Interviewer: The target is a dinitrogenase iron-molybdenum cofactor biosynthesis domain-containing protein.

Target sequence: MKRIALSTFNNRISSRLDSADEIQILTLKDKLVKKTETIRIIPSSPLDKIQQILELNPDVLICGGLTQLCDSKLKNSKINVIPWVKGNTEEVLKEFIEGRLSETELTSEKIN

Starting nanobody: QVQLVESGGGVVQTGDSLMLSCTVSGHTFIIWLMGWFRQTPRKQREFVAAITGLGNTTIYGNSVKGRFTVSRDNAKNMVYLRMNSLKPEDTAVYFCAVILRVTSSETEPSVYDYWGQGTQVTVSS

A model of the two together, with the target as the first chain:
């Protein structure tokens, strides 16, 4: 089971992580979706929002833009962060499952 | 086991509208895609329309685009096909089908995991 967190607004990846209001967590078994959860982020400072995400303890975080400060806090965790992603959640999930997000946008899968 | 039951088929006249329903039950994973296909006796199954189980993304075959609308009701585990402006060429057995696995191949029958028994739609001149 792998837990994939997406920072979202209106069923799309939020353009900025620190302005996201929701985290959608998808529990995957291979390519099968076991369940989904939508978790509202309590309005707070950017670092407090990151702490809320850390406490959710996802395996992967897919998000939009993030500041150097947020990136640094996430780097100290075991979460595989895939930033600078755009699109609706379903398109993004398809790209993630097919391995295309890691090939085109970042090296975050290689950091761990 | 996943079970799909279609309903709503019948005989109608050219230009009429008809709504098909499909009830989906017995699944333990969230359905990735719910689709409709149709088949005449001497042809391969033709992709008609599909809708995602997680969102509202819809996909239509070229021959039905603008005339048919696929929709869903997640609370009832139902998927619908509203067919408007029906033509004799729409006469077929209509099947609902589901994909459980996340995939980008939505129009190929071979990627669909479970199928209904089909419902006949006949459009008279």
């Amino acid at each position: 089971m792998k837990r994939i967190a997406l920072s979202t607004f209106n069923n799309r990846i939020s353009s900025r992580l620190d302005s996201a209001d929701e985290i959608q967590i998808l529990t995957l078994k291979d390519k099968l979706v076991k369940k989904t959860e939508t978790i509202r982020i309590i309005p707070s400072s950017p670092l407090d929002k990151i702490q809320q995400i850390l406490e959710l303890n996802p395996d992967v975080l897919i998000c939009g833009g993030l500041t150097q400060l947020c990136d640094s806090k996430l780097k100290n965790s075991k979460i595989n962060v895939i930033p600078w992603v755009k699109g609706n959640t379903e398109e993004v999930l398809k790209e993630f499952i097919e391995g295309r997000l890691s090939e085109t946008e970042l090296t975050s899968e290689k950091i761990n | 086991q996943v079970q799909l039951v279609e309903s709503g088929g019948g005989v109608v006249q050219t230009g009429d509208s008809l709504m098909l329903s499909c009830t989906v039950s017995g699944h333990t994973f969230i359905i990735w895609l719910m689709g409709w296909f149709r088949q005449t006796p001497r042809k391969q199954r033709e992709f008609v329309a599909a809708i995602t189980g997680l969102g509202n993304t819809t996909i239509y075959g070229n021959s039905v685009k603008g005339r048919f609308t696929v929709s869903r009701d997640n609370a009832k585990n139902m998927v619908y096909l509203r067919m408007n402006s029906l033509k004799p060429e729409d006469t077929a057995v209509y099947f609902c089908a589901v994909i459980l696995r996340v995939t980008s191949s939505e129009t190929e029958p071979s990627v669909y995991d479970y199928w209904g028994q089909g419902t006949q739609v006949t459009v008279s001149s």

Designer: All structures and binding changes here come from a computational model that predicts and scores interfaces, not from measurement.

Interviewer: Numbering each chain sequentially, what does I30F in the nanobody's CDR1 do?

Designer: It is predicted to weaken binding, so the starting design remains the reference. Binder Ile30 lies against target Val33, Lys34, Lys35 and Thr36, and its backbone hydrogen-bonds to that of Val33. With phenylalanine, the model finds no reliable binding arrangement. The ring may be too bulky to let the backbones meet.

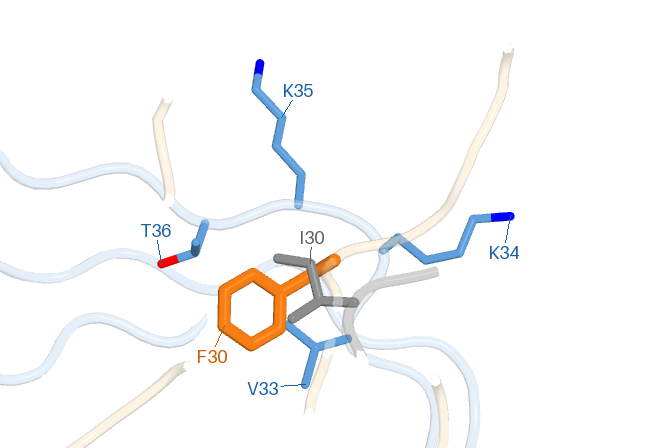
I30F beside target Val33 to Thr36, with the old side chain gray, the new one orange and target residues blue. The close-ups each come from a single predicted structure, whose polar contacts are dashed; the text follows the consensus of the predictions, so the two can differ.

Interviewer: What about T52S, in CDR2?

Designer: That mutant is inferior by the score. Binder Thr52 both hydrogen-bonds to target Glu90 and rests against it, whereas the serine version cannot be placed with confidence. Serine keeps the hydroxyl, so threonine's methyl group probably adds packing or holds the hydroxyl in position.

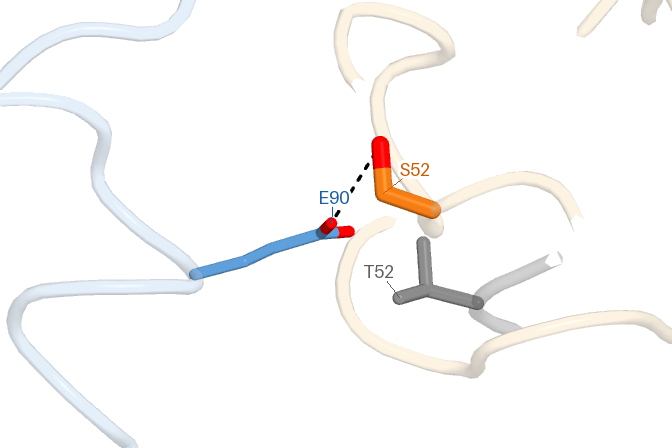
T52S shown with target Glu90.

Interviewer: And L54V, in the same loop?

Designer: It is predicted to be tolerated, with no clear gain, so the reference keeps leucine. Binder Leu54 touches target Glu90. The shorter valine touches target Leu26 instead, while binder Asn56 gains a backbone hydrogen bond to Glu90. The lost and gained contacts may roughly cancel.

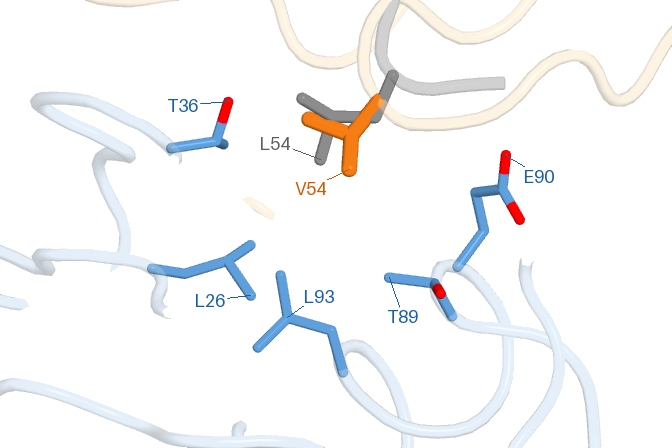
L54V among target Leu26, Thr36, Thr89, Glu90 and Leu93.

Interviewer: How does T57K, also in CDR2, fare?

Designer: The mutation is predicted to be damaging. Binder Thr57 hydrogen-bonds to target Glu90, and no convincing complex emerges with lysine. A positive charge might seem a natural partner for glutamate, but the long side chain probably cannot reproduce threonine's close-range bond.

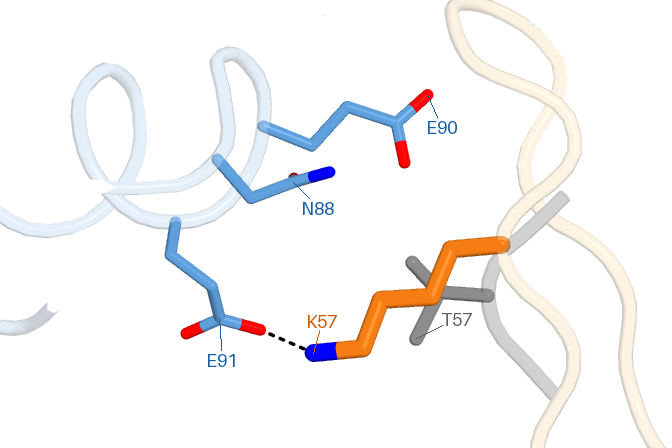
T57K near target Asn88, Glu90 and Glu91.

Interviewer: What happens with V102Y, in CDR3?

Designer: Binding is predicted to weaken. Binder Val102 sits against Leu93, Lys94 and Ile97 on a target helix, and forms a main-chain hydrogen bond with the backbone of target Lys31. The mutant's placement is uncertain, plausibly because tyrosine is too large for this mostly nonpolar space.

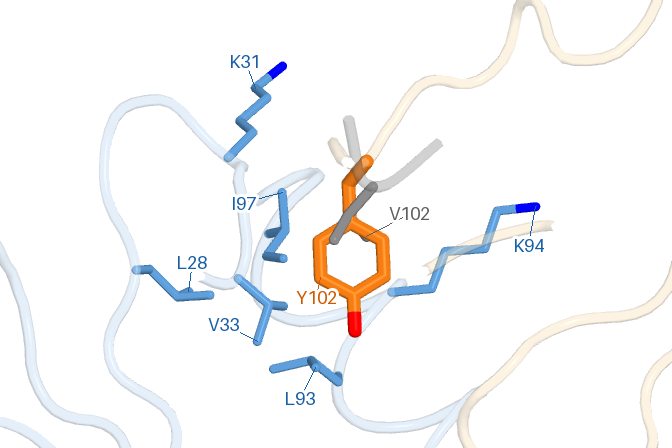
V102Y with target Lys31, Leu93, Lys94 and Ile97.

Interviewer: Back in CDR2, what does L54Y do?

Designer: By the score, it is inferior to the reference. Leucine's contact with target Glu90 gives way to a complex too uncertain to interpret. Since valine is tolerated, this position may accept modest aliphatic side chains but lack room for an aromatic ring.

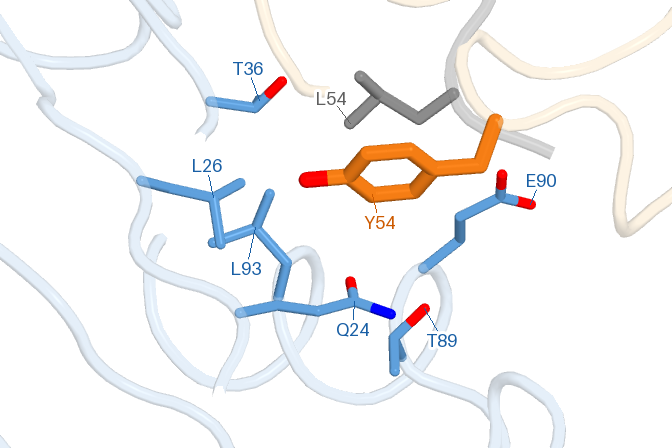
L54Y among target Gln24, Leu26, Thr36 and Glu90.

Interviewer: And L54P?

Designer: Proline is predicted to be damaging. Where leucine leans on target Glu90, this mutant has no dependable fit. Proline restricts the backbone and removes its amide hydrogen, which could distort the loop that presents binder Thr52, Gly55 and Thr57 to that glutamate.

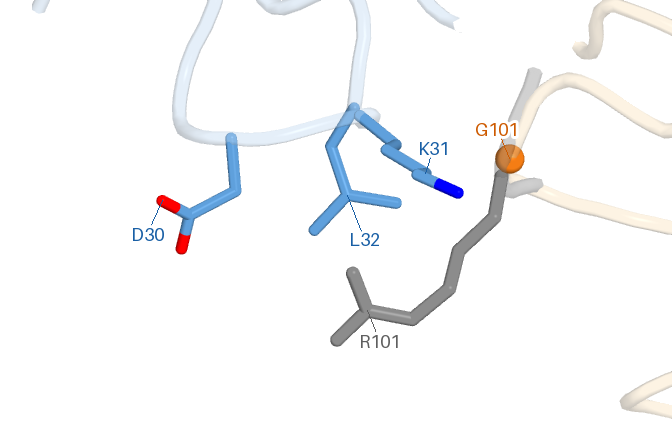
L54P with target Leu26, Thr36, Glu90 and Leu93.

Interviewer: How about R101G, in CDR3?

Designer: It is predicted to weaken binding. Binder Arg101 lies against target Leu32, and with glycine the model cannot settle on a bound position. Removing the side chain may both cost that packing and loosen the loop next to binder Val102.

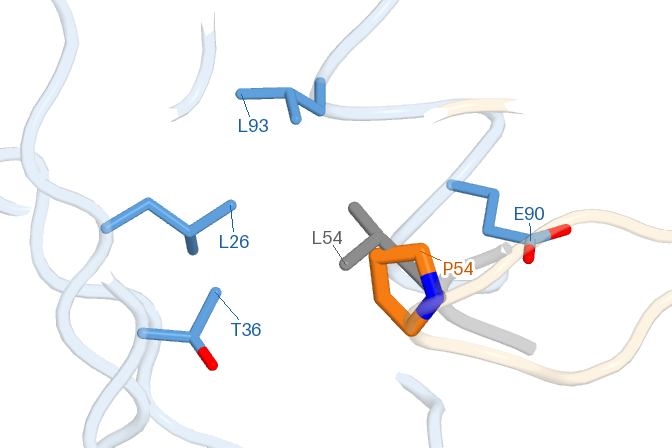
R101G laid onto the reference pose, with target Asp30, Lys31 and Leu32.

Interviewer: Returning to CDR1, what is the result of I30Y?

Designer: This mutant scores as inferior. Isoleucine's contacts along target Val33 to Thr36 have no trustworthy counterpart with tyrosine. Together with the phenylalanine result, that suggests aromatic rings fit poorly against this strand, with or without a hydroxyl.

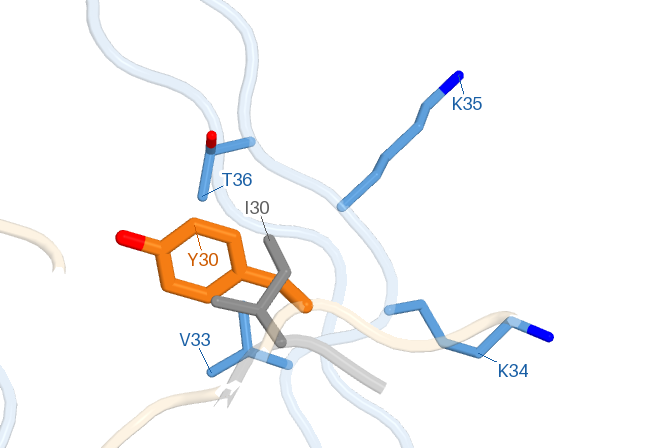
I30Y beside target Val33, Lys34, Lys35 and Thr36.

Interviewer: And its neighbor, with F29R?

Designer: The change is predicted to be damaging. Binder Phe29 nestles against target Lys29, Leu32, Val33 and Lys34, while the arginine mutant has no reliable placement. A ring suits the nonpolar residues and the lysines' hydrocarbon stems. Arginine likely covers them less well and brings positive charge to an already positive patch.

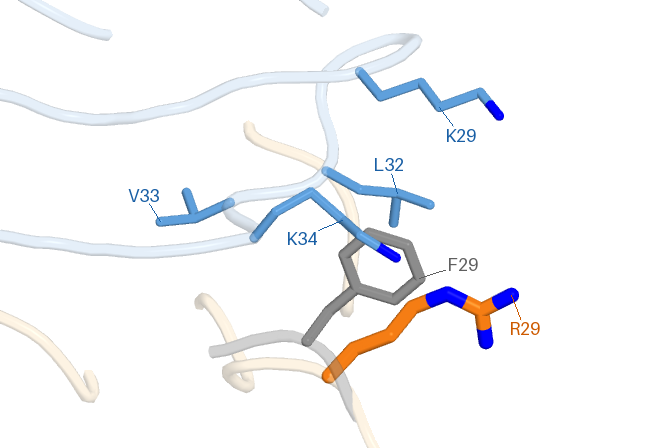
F29R with target Lys29, Leu32, Val33 and Lys34.

Interviewer: What does I30D do in that loop?

Designer: Aspartate is predicted to weaken binding, so the reference is still the starting design. Although binder Ile30 touches target Lys34 and Lys35, an acid here yields no well-defined complex. All three replacements suggest that the site prefers isoleucine's compact, nonpolar shape, and nearby lysines do not guarantee a useful salt bridge.

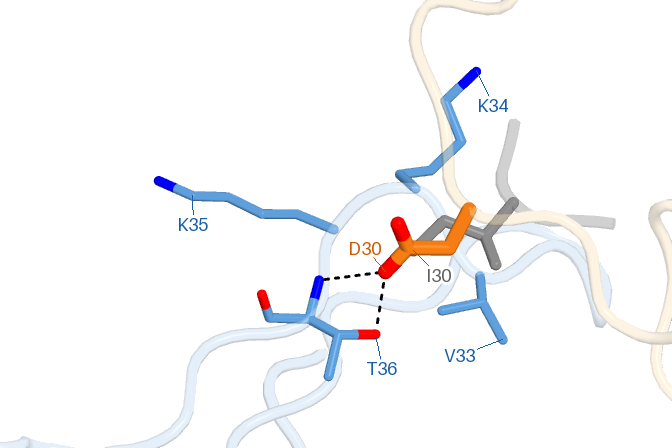
I30D alongside target Val33 to Thr36.

Interviewer: What about S104R, in CDR3?

Designer: It is predicted to strengthen binding, and this mutant becomes the reference. Binder Ser104 only grazes target Lys94 and Glu98. Arginine lies against both and forms a salt bridge with target Glu95, though it also approaches the like-charged target Arg100. Its longer reach along the helix may outweigh that repulsion.

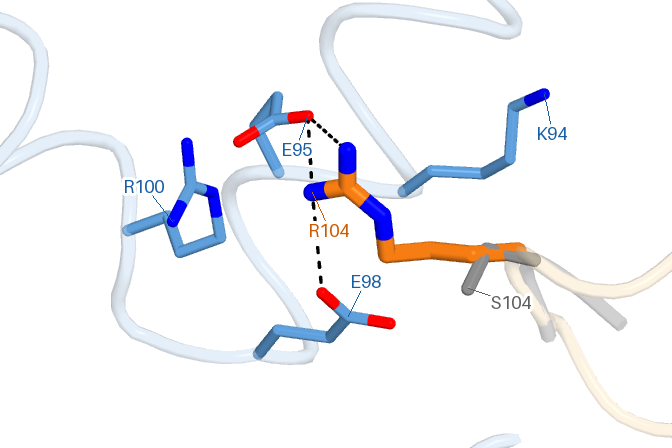
S104R with target Lys94, Glu95, Glu98 and Arg100.

Interviewer: On that background, how does R101D in CDR3 fare?

Designer: It is predicted to be severely damaging, so Arg101 stays. In the current reference, this binder residue rests against target Lys31 and Leu32. With aspartate, no credible bound arrangement appears. As with glycine, losing the long side chain probably costs packing, and the reversed charge may add a penalty.

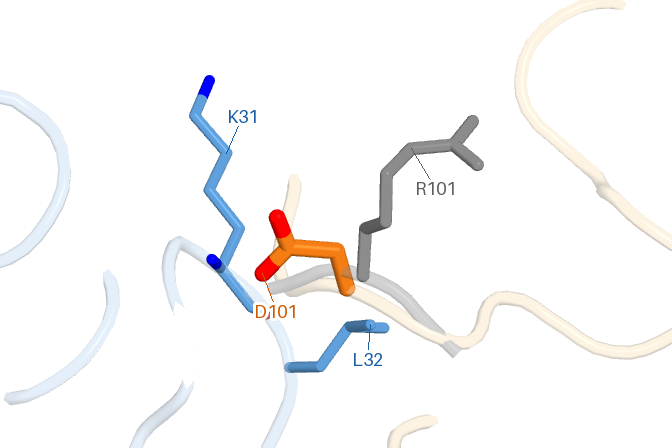
R101D laid onto the reference pose, with target Lys31 and Leu32.

Interviewer: What happens with R104N?

Designer: Predicted binding is essentially unchanged, and the reference keeps Arg104. Asparagine loses the salt bridge to target Glu95 and only brushes target Lys94 and Arg100, while binder Asn56 gains a backbone hydrogen bond to target Glu90. That bond and relief from charge repulsion may compensate. The contacts do not settle the reason, but the salt bridge appears dispensable.

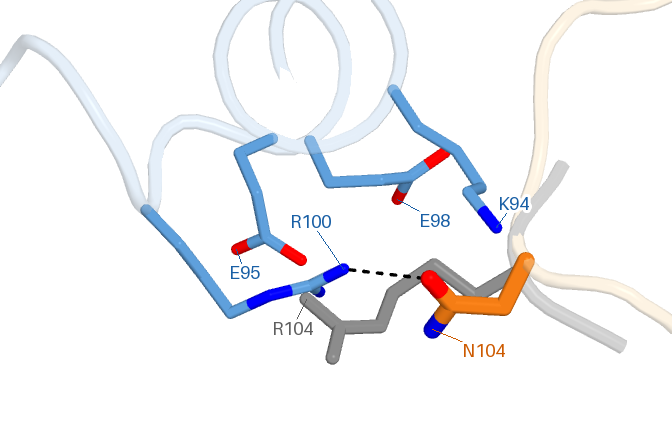
R104N near target Lys94, Glu95, Glu98 and Arg100.

Interviewer: And G55N, in CDR2?

Designer: This mutant is superior by the score and becomes the reference, carrying Arg104 along. Binder Gly55 offers only a backbone hydrogen bond to target Glu90. Asparagine keeps it, adds a hydrogen bond to target Thr89 and touches target Asn11 and Glu90. A small polar side chain seems to make use of vacant space at the start of the helix.

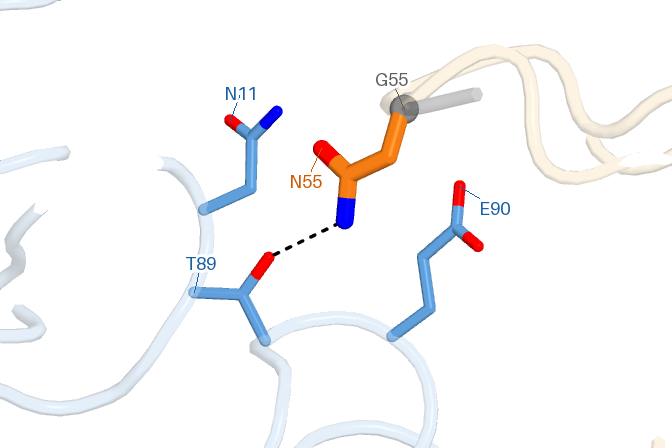
G55N with target Asn11, Thr89 and Glu90.

Interviewer: What does V102I do in CDR3?

Designer: It is predicted to strengthen binding greatly, and it joins the reference. Like valine, isoleucine bonds to the backbone of target Lys31 and contacts target Lys94 and Ile97. It gives up target Leu93 but reaches Leu28 and Val33 on the target's strands. One extra carbon probably fills the space between helix and strands, where tyrosine seems too large.

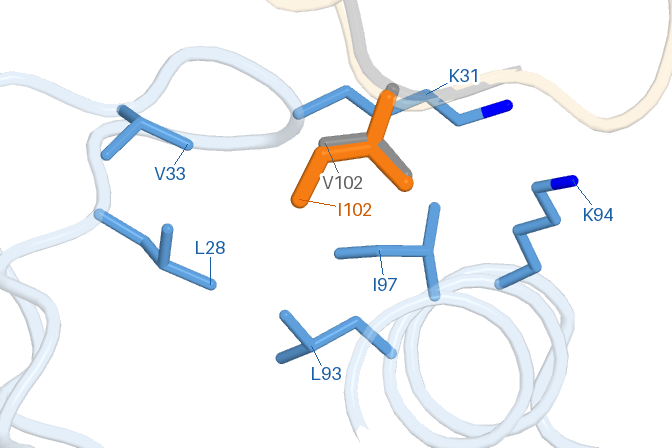
V102I among target Leu28, Lys31, Val33, Leu93, Lys94 and Ile97.

Interviewer: Which design is best overall?

Designer: The one combining G55N, V102I and S104R. It is far superior to the start by the score, and its interface is predicted with confidence.

Final sequence: QVQLVESGGGVVQTGDSLMLSCTVSGHTFIIWLMGWFRQTPRKQREFVAAITGLNNTTIYGNSVKGRFTVSRDNAKNMVYLRMNSLKPEDTAVYFCAVILRITRSETEPSVYDYWGQGTQVTVSS

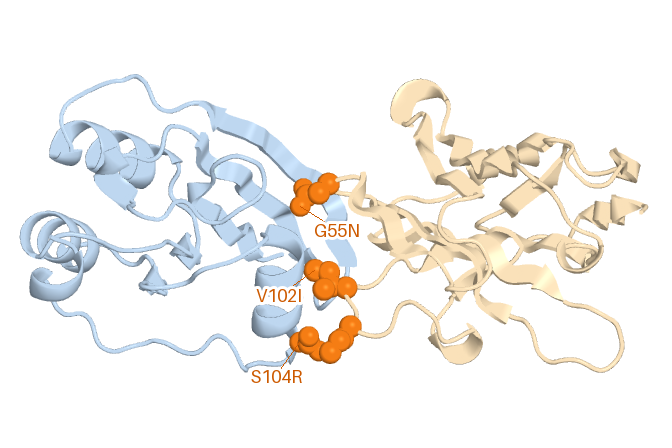
The whole final complex, with the target pale blue, the binder pale orange and the side chains from G55N, V102I and S104R as orange spheres.

Interviewer: What does this target want from a binder?

Designer: The predictions favor well-fitted nonpolar side chains along the target's strands, together with backbone pairing to target Lys31 and Val33. On the binder, that means an aromatic Phe29, a branched Ile30, a long Arg101 and especially Ile102, which spans strands and helix. Binder Trp32 also lies against the helix, though no mutant tests it.

Around target Glu90, they favor compact hydrogen-bonding residues in CDR2, namely Thr52, Asn55 and Thr57, with leucine or valine at 54. Binder position 104 accepts arginine or asparagine. In the final model, Arg104 forms salt bridges with target Glu91 and Glu95, and the untested binder Glu106 pairs with target Lys94, although each also sits near a like charge.

They disfavor tyrosine at binder positions 30, 54 and 102, phenylalanine or aspartate at 30, and proline at 54. They also argue against arginine at 29, lysine at 57, and trimming Thr52 to serine or Arg101 to glycine or aspartate. Overall, the predictions favor side chains that extend the contact surface while preserving the existing hydrogen bonds.